# Point mutations in a minibinder against a DUF669 domain-containing protein

The target is a DUF669 domain-containing protein, with the sequence: MGFINLNEKTNNRSELFPKGTYEMQIVSVHGDASPSGHENMQFDFLVRKDLDKVSALANTNAKTHGRHFFANVWTAKDKETGQDSGSYDPADLANIADAIGLAQAQIDKYIKSKEDLMKACEGKFIRIYISVGENTYKGETRKQNSTFTNSWQKTKFPPQAAKKQETVEDPFKGNTGSTDELSENDIPF

The starting minibinder is: QLFLLLFFFDEENDPNIIPPVFNGMTSEELLEIFEEGKKDPKYKKFFEKLEKRFKKIEKVRKAQ

The two are predicted to dock like this:
Amino acid sequence: MGFINLNEKTNNRSELFPKGTYEMQIVSVHGDASPSGHENMQFDFLVRKDLDKVSALANTNAKTHGRHFFANVWTAKDKETGQDSGSYDPADLANIADAIGLAQAQIDKYIKSKEDLMKACEGKFIRIYISVGENTYKGETRKQNSTFTNSWQKTKFPPQAAKKQETVEDPFKGNTGSTDELSENDIPF
Amino acid sequence: QLFLLLFFFDEENDPNIIPPVFNGMTSEELLEIFEEGKKDPKYKKFFEKLEKRFKKIEKVRKAQ
Repeated sequence: MGFINLNEKTNNRSELFPKGTYEMQIVSVHGDASPSGHENMQFDFLVRKDLDKVSALANTNAKTHGRHFFANVWTAKDKETGQDSGSYDPADLANIADAIGLAQAQIDKYIKSKEDLMKACEGKFIRIYISVGENTYKGETRKQNSTFTNSWQKTKFPPQAAKKQETVEDPFKGNTGSTDELSENDIPF
Repeated sequence: QLFLLLFFFDEENDPNIIPPVFNGMTSEELLEIFEEGKKDPKYKKFFEKLEKRFKKIEKVRKAQ
């Protein structure tokens, strides 16, 4: 006899994310060179747990909080050859930087490489759209979630500590405040 | 269940890329999968790398 039905509904771990807009935290970005030779940046998006009562996110965040969504941004194909160009589409890079809240002055001052951008992304909150489409692999067709950088936006729910707008700040700043001259080592962990 | 995940993993991606079959899992579920995967000598080194990546993230996440 069941006294309580604790899980009158449980999500199957293999079920897709419902299509829609999600408020995420970027917990990591990984970009080691693939043995297949195609470079990427793999984003680990974590659905925020603190927005379950936001009605606009009831079908997205509230149903999926605490779950990961892995998204890849690949280097662009060369238009002439159809092969990997070895470079990222500048639009992808701009979309990422804008979505994590970087101003042009911060980009110009601090983002000198893809590795700088990847490090600046870690820990940031972001808004993304996740779609449902079909993917055919080795003759099998199945539904699959996708997201694209042109749907990535600044969060509408910044964390309380970051709500106050400030002047141009170092995007790598951990807990050193507004000046980095006081710290010999300001690498965050 | 683990064999099915490893089967899709082998068919879909390079070992340095987390395949889409892991989408929708919690950190705890992923760590359990990585621990089970380390038991297979063929994949042990790969899952050790993923586990290290996730344990670093877990510390950062909890520090908030």

Every structure and every effect on binding described here comes from computation rather than experiment.

## F8->K

Adding F8->K to the binder should leave binding about the same, so the starting design remains the baseline. F8, in the binder's first helix, only grazes target R142, and lysine finds no lasting partner. The binder repositions, bringing its I18 against target Q42 while losing the contact from I57 to target S28 and the hydrogen bond from Q64 to target Q25. The aromatic ring seems to contribute little.

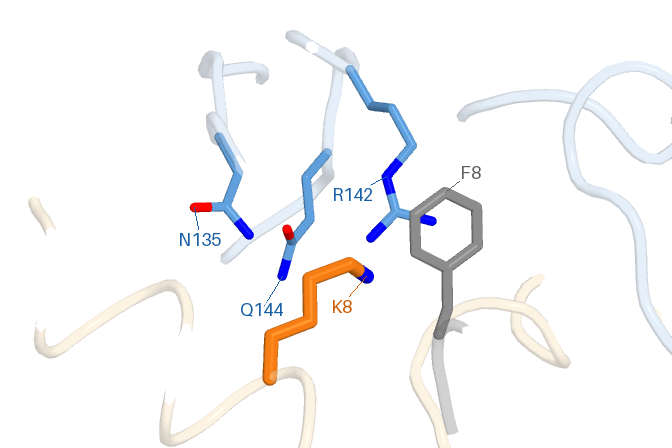
F8->K near target N135, R142 and Q144, with the old binder laid onto the new pose, the old side chain gray, the new one orange and target residues blue. Here and below, any dashes link polar atoms that lie close in one sampled model; the text counts only contacts that most of the models share.

## N23->S

N23->S and the baseline roughly tie in predicted binding, and the mutation is not kept. In a binder loop, N23 rests against target F69 and hydrogen-bonds to the backbone of target F70. Serine does both, suggesting that a smaller polar side chain suffices. In the adjusted pose, binder D14 also meets target S34 and binder F22 closes on target F70.

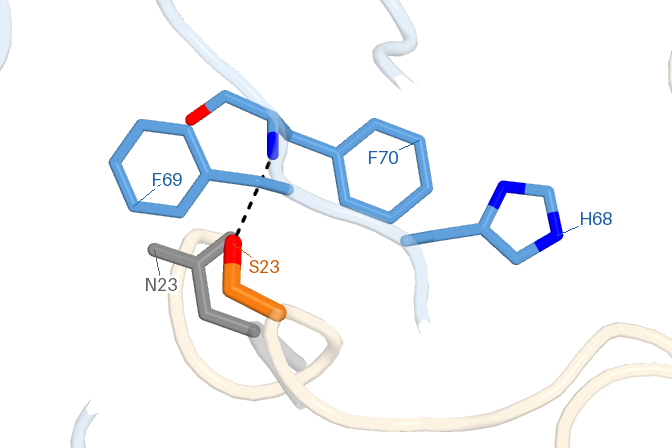
N23->S beside target H68, F69 and F70.

## S27->D

The S27->D mutant essentially keeps its predicted affinity, and the baseline stands. S27, in the binder's second helix, hydrogen-bonds to target H68, as does aspartate. Preserving that bond may matter more than the added charge. As the binder moves, its F22 gains contact with target F70 and its R61 leaves target L46.

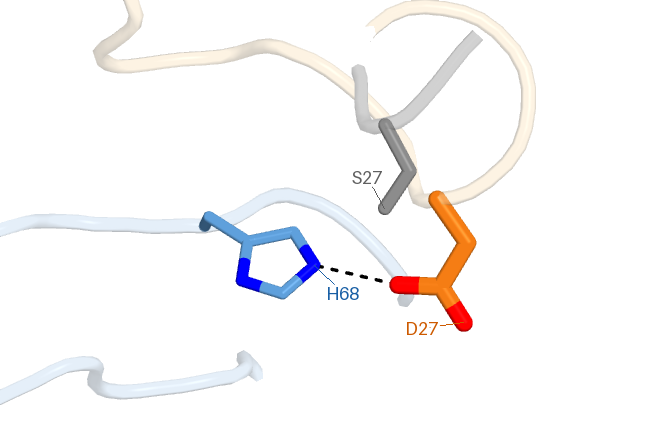
S27->D with target H68.

## E12->R

Per the model, binding after E12->R moves neither up nor down appreciably, so glutamate stays. Binder loop residue E12 merely brushes target Y137, whereas the longer arginine lies against it. The accompanying change in pose brings binder E11 against target K138. These extra contacts, away from the target strand carrying H68 and F70, appear to be worth little.

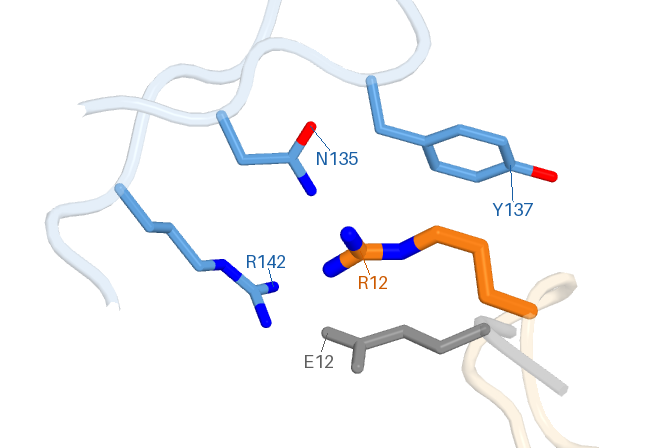
E12->R near target N135, Y137 and R142.

## I17->E

Built from the baseline, the I17->E mutant is predicted to be neither clearly stronger nor weaker, and is set aside. Binder loop residue I17 sits against target W74, a natural hydrophobic pairing, while glutamate only skims target Q42, N72 and W74. The backbone hydrogen bond to target Q42 passes from binder I18 to N16. Binder F22 settles against target F70, and binder R61 parts from target L46. This rearrangement may compensate for the looser contact with the tryptophan.

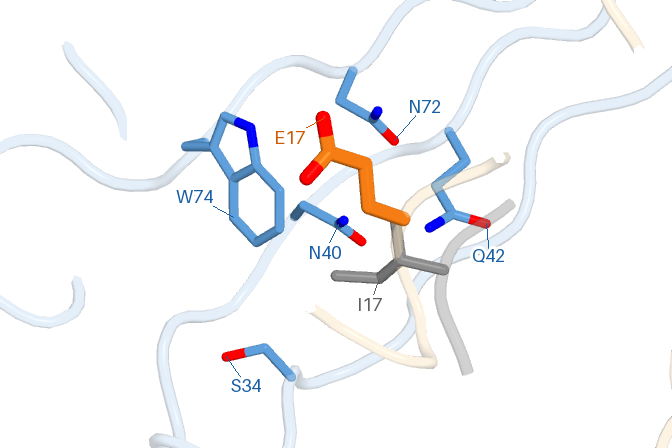
I17->E among target S34, N40, Q42, N72 and W74.

## E29->Y

Predicted affinity after E29->Y is about unchanged, and the baseline is retained. E29, in the binder's second helix, forms a salt bridge with target R13. Tyrosine gives this up and, in an altered pose, leans on target N12. Either the salt bridge is worth little or the new contact offsets its loss.

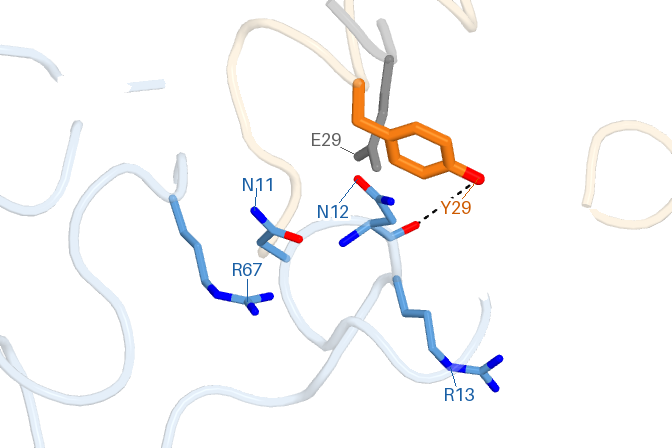
E29->Y near target N11, N12, R13 and R67.

## R53->E

Adding R53->E to the binder should make binding weaker, and the mutation is rejected. R53, in the binder's third helix, lies against target H30. With glutamate, the model cannot place the binder reliably, so the new contacts are unknown. A shorter, negative side chain plausibly covers the histidine less well and may be unwelcome near the target's acidic D44.

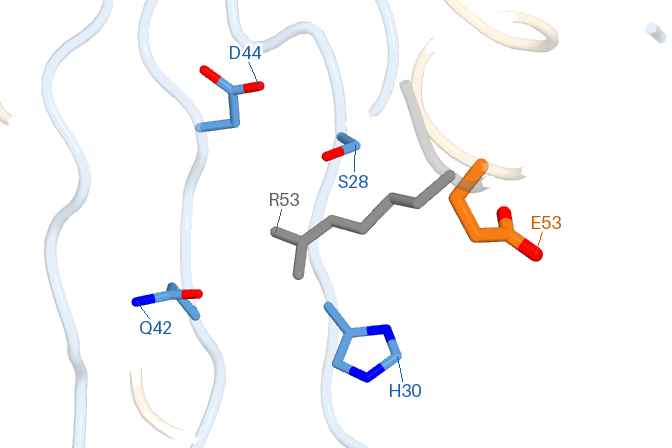
R53->E near target S28, H30, Q42 and D44, with the mutant laid onto the earlier design's pose.

## F22->N

Comparing F22->N with the baseline, the predicted advantage goes to the baseline, which stays. Binder loop residue F22 makes only glancing contact with target F70, yet the asparagine mutant has no dependable bound arrangement. So light a contact does not explain the loss by itself. The phenylalanine ring may help shape the loop in a way that a small polar amide cannot.

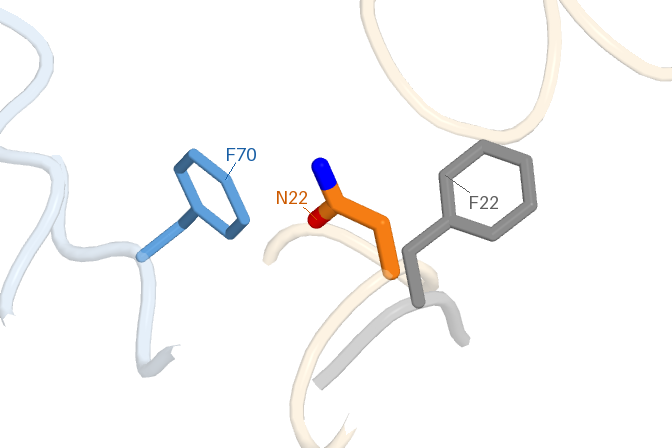
F22->N beside target F70.

## T26->L

The T26->L mutant roughly holds its computed affinity and is not carried forward. T26, just before the binder's second helix, lightly touches target G66, R67 and H68. Leucine makes fuller contact with G66 and R67. The binder also shifts, so that its Q64 reaches target L46 while its F54 leaves target H68, and these changes may cancel out.

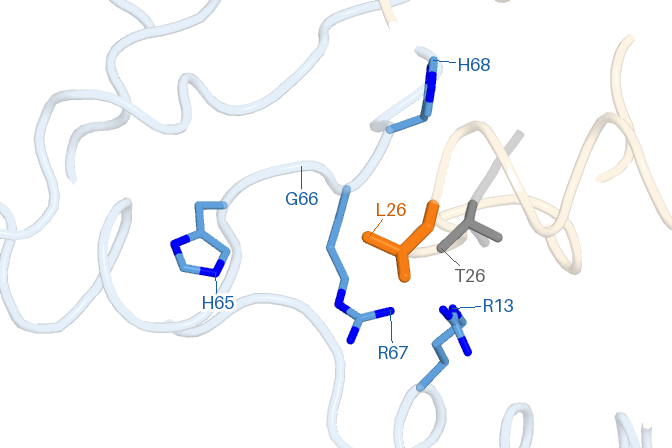
T26->L near target R13, H65, G66, R67 and H68.

## M25->P

Per the model, binding after M25->P falls far below the baseline, and the mutation is discarded. Binder loop residue M25 forms a backbone-to-backbone hydrogen bond with target H68, next to a similar bond from binder G24. The proline mutant yields no trustworthy placement. Proline lacks an amide hydrogen and restricts backbone geometry, so it probably disrupts the loop's pairing with the target strand.

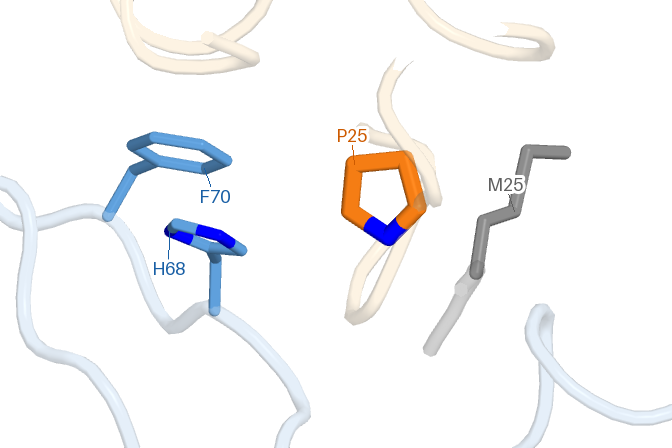
M25->P near target H68 and F70.

## M25->F

Made from the same baseline, the M25->F mutant is predicted to be the stronger binder and becomes the new baseline. Phenylalanine keeps methionine's backbone hydrogen bond to target H68 and, with some movement of the binder, adds a side-chain contact with target R13. An aromatic face suits arginine, whose flat, charged end can stack on a ring. The gain plausibly comes from adding this contact while preserving the backbone pairing.

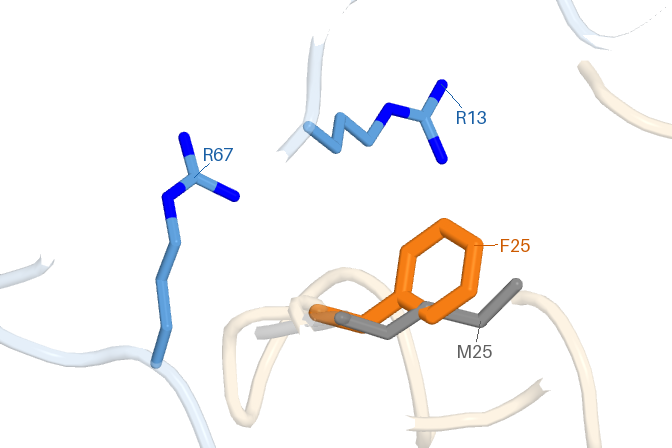
M25->F with target R13 and R67.

## F22->I

Predicted affinity after F22->I is greatly reduced, so the baseline carrying F25 stands. Isoleucine, like phenylalanine, only grazes target F70, but the surrounding contacts change. Binder I18 loses both its backbone hydrogen bond to target Q42 and its contact with target F70, while binder I33 picks up target L6. Since asparagine also weakens predicted binding here, hydrophobicity alone seems insufficient, and the ring's shape may be what keeps the loop seated.

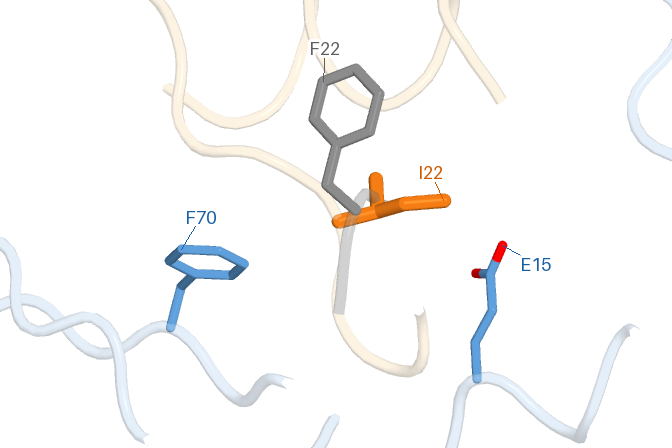
F22->I near target E15 and F70.

## N23->S with F25 present

Adding N23->S to the updated baseline should make little difference to binding, and asparagine is retained. Binder S23 again reproduces the contact with target F69 and the hydrogen bond to the backbone of target F70. Binder F22 again draws closer to that F70 as the pose adjusts. The two polar residues thus appear interchangeable in both backgrounds.

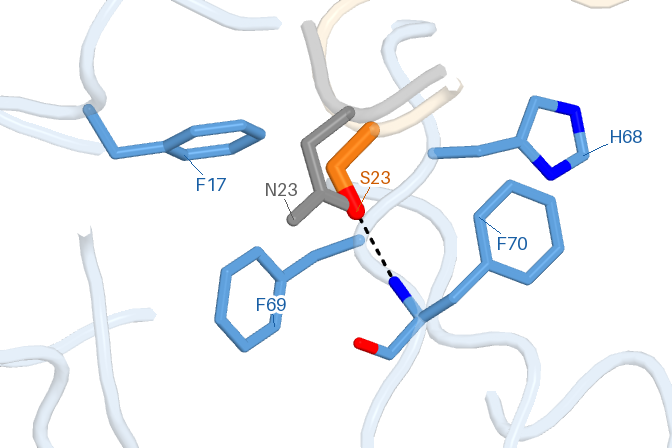
N23->S among target F17, H68, F69 and F70.

## V21->I

V21->I against the baseline is a near tie in modelled binding, and valine stays. Binder loop residue V21 brushes target L6 and K9. In the repositioned mutant, isoleucine brushes target R13 instead. Neither is firmly engaged, which probably explains why an extra carbon achieves so little.

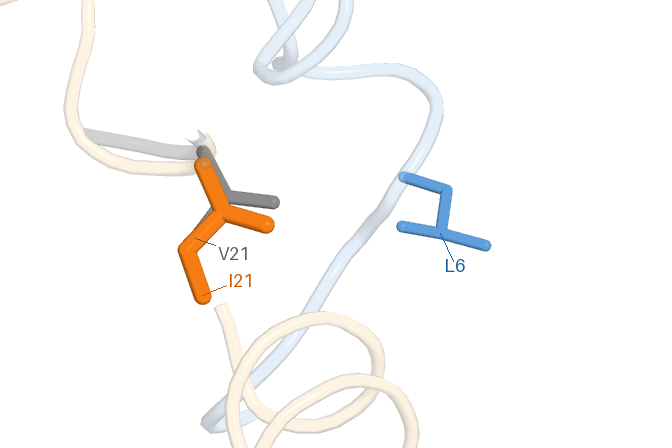
V21->I near target L6.

## K56->R

The K56->R mutant retains about the same predicted affinity and is not adopted. K56, in the binder's third helix, is in marginal contact with target E122. The pose changes, and arginine comes just within reach of target H30 as well as E122. The positive charge is conserved and the contacts remain faint, consistent with the neutral result.

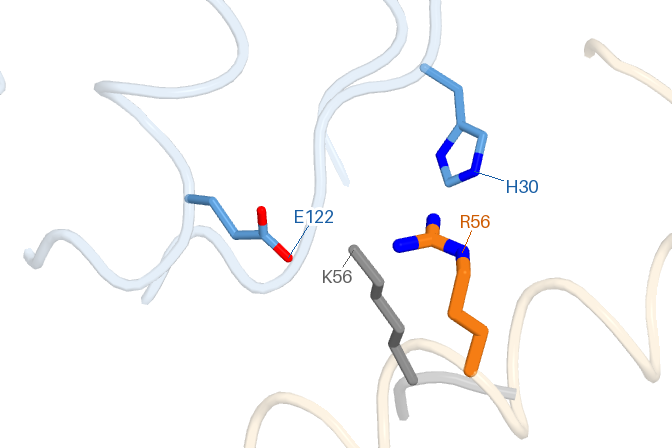
K56->R near target H30 and E122, with the old binder laid onto the new pose.

## F9->Y

Per the model, binding after F9->Y stays about level, leaving the baseline in place. Neither phenylalanine nor tyrosine at this position in the binder's first helix makes persistent contact with the target. The added hydroxyl apparently has nothing on the target to engage.

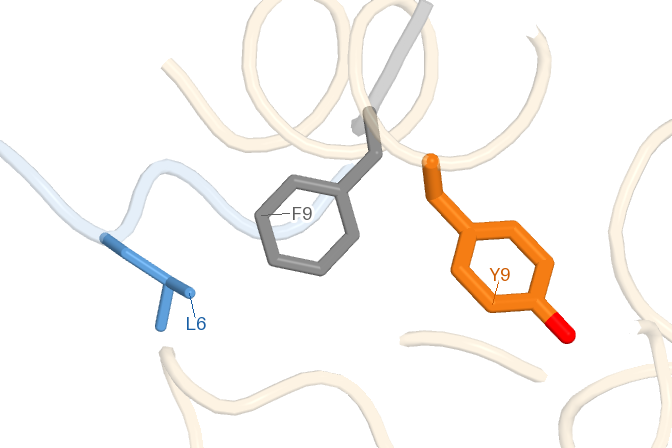
F9->Y with target L6.

## R53->F

Built from the baseline carrying F25, the R53->F mutant is predicted to be a far stronger binder and becomes the baseline. Before the mutation, binder R53 lies against target H30 and hydrogen-bonds to target Q42. Phenylalanine gives up that bond and presses against both residues. The binder also resettles: its K52 meets target H30 and forms a salt bridge with target D32, and its K56 contacts target S28. In exchange, binder F54 leaves target H68 and binder I57 leaves target V27.

A broad ring suits the flat histidine and glutamine side chains, and the gain may reflect both this fit and the new lysine contacts. Together with the predicted loss for glutamate, the result suggests that this site rewards nonpolar coverage and does not need a positive charge at position 53.

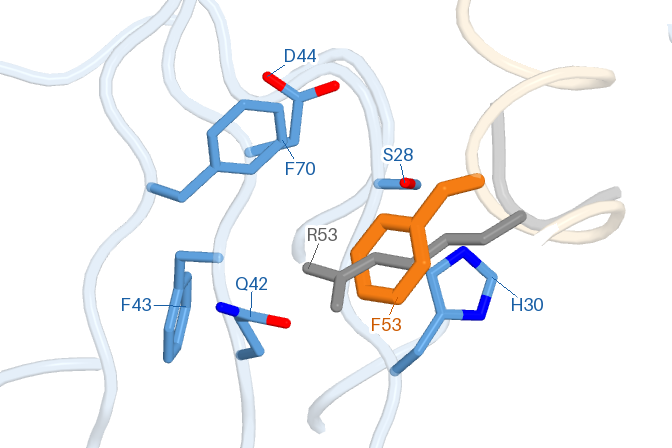
R53->F among target S28, H30, Q42, F43, D44 and F70.

## L5->E

Computed affinity after L5->E is essentially unchanged, and the mutation is not kept. Neither leucine nor glutamate at this position in the binder's first helix holds a stable contact with the target. A change in pose lets binder N16 hydrogen-bond to target D32 and binder F25 meet target L6, without evident benefit.

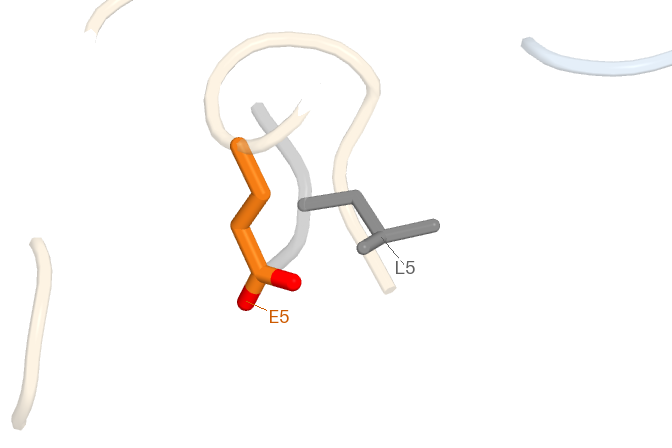
L5->E, with no target residue close enough to be drawn.

## The resulting design and what the target favors

The best design combines M25->F and R53->F. It is predicted to bind far better than the starting minibinder, with a confidently modelled interface.

Its sequence is: QLFLLLFFFDEENDPNIIPPVFNGFTSEELLEIFEEGKKDPKYKKFFEKLEKFFKKIEKVRKAQ

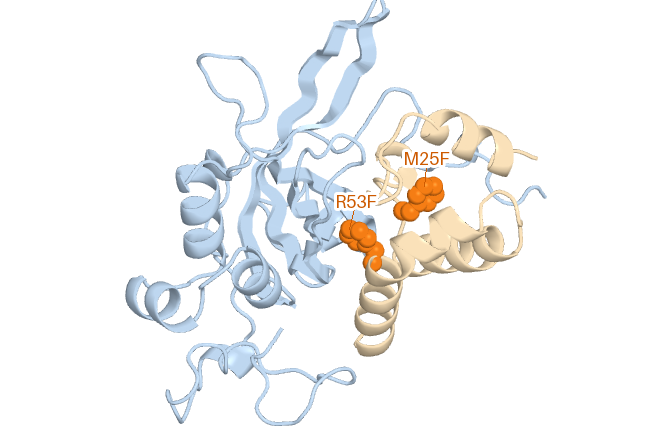
The whole final complex, with the target pale blue, the binder pale orange and the side chains changed by M25->F and R53->F as orange spheres.

The predictions favor a binder loop that pairs with the target strand from R67 to F70. Binder G24 and F25 supply backbone hydrogen bonds to target H68, and binder I18 anchors the loop through a backbone bond to target Q42. A small polar residue at binder position 23, asparagine or serine, can bond to the backbone of target F70, while serine or aspartate at 27 can bond to target H68. Binder I18, F22 and L30 cover target F70, and L30 and I57 lie against target H68, although I18, L30 and I57 are not tested by mutation.

Phenylalanine is the favored side chain, among those tried, at three binder positions. At 53 it covers target H30 and Q42 and gives the larger predicted gain, flanked by salt bridges from binder K52 and K56 to target D32 and E122. At 25 it improves on methionine, although its contact with target R13 does not persist in the final model. At 22 it appears to support the loop beside target F70.

The predictions argue against proline at binder position 25, asparagine or isoleucine at 22, and glutamate at 53. The mutations tried in the first helix make little computed difference, and extra contacts from positions 12 and 26 bring no clear gain. The models chiefly reward intact backbone pairing along the target strand, supported by well-placed aromatic rings.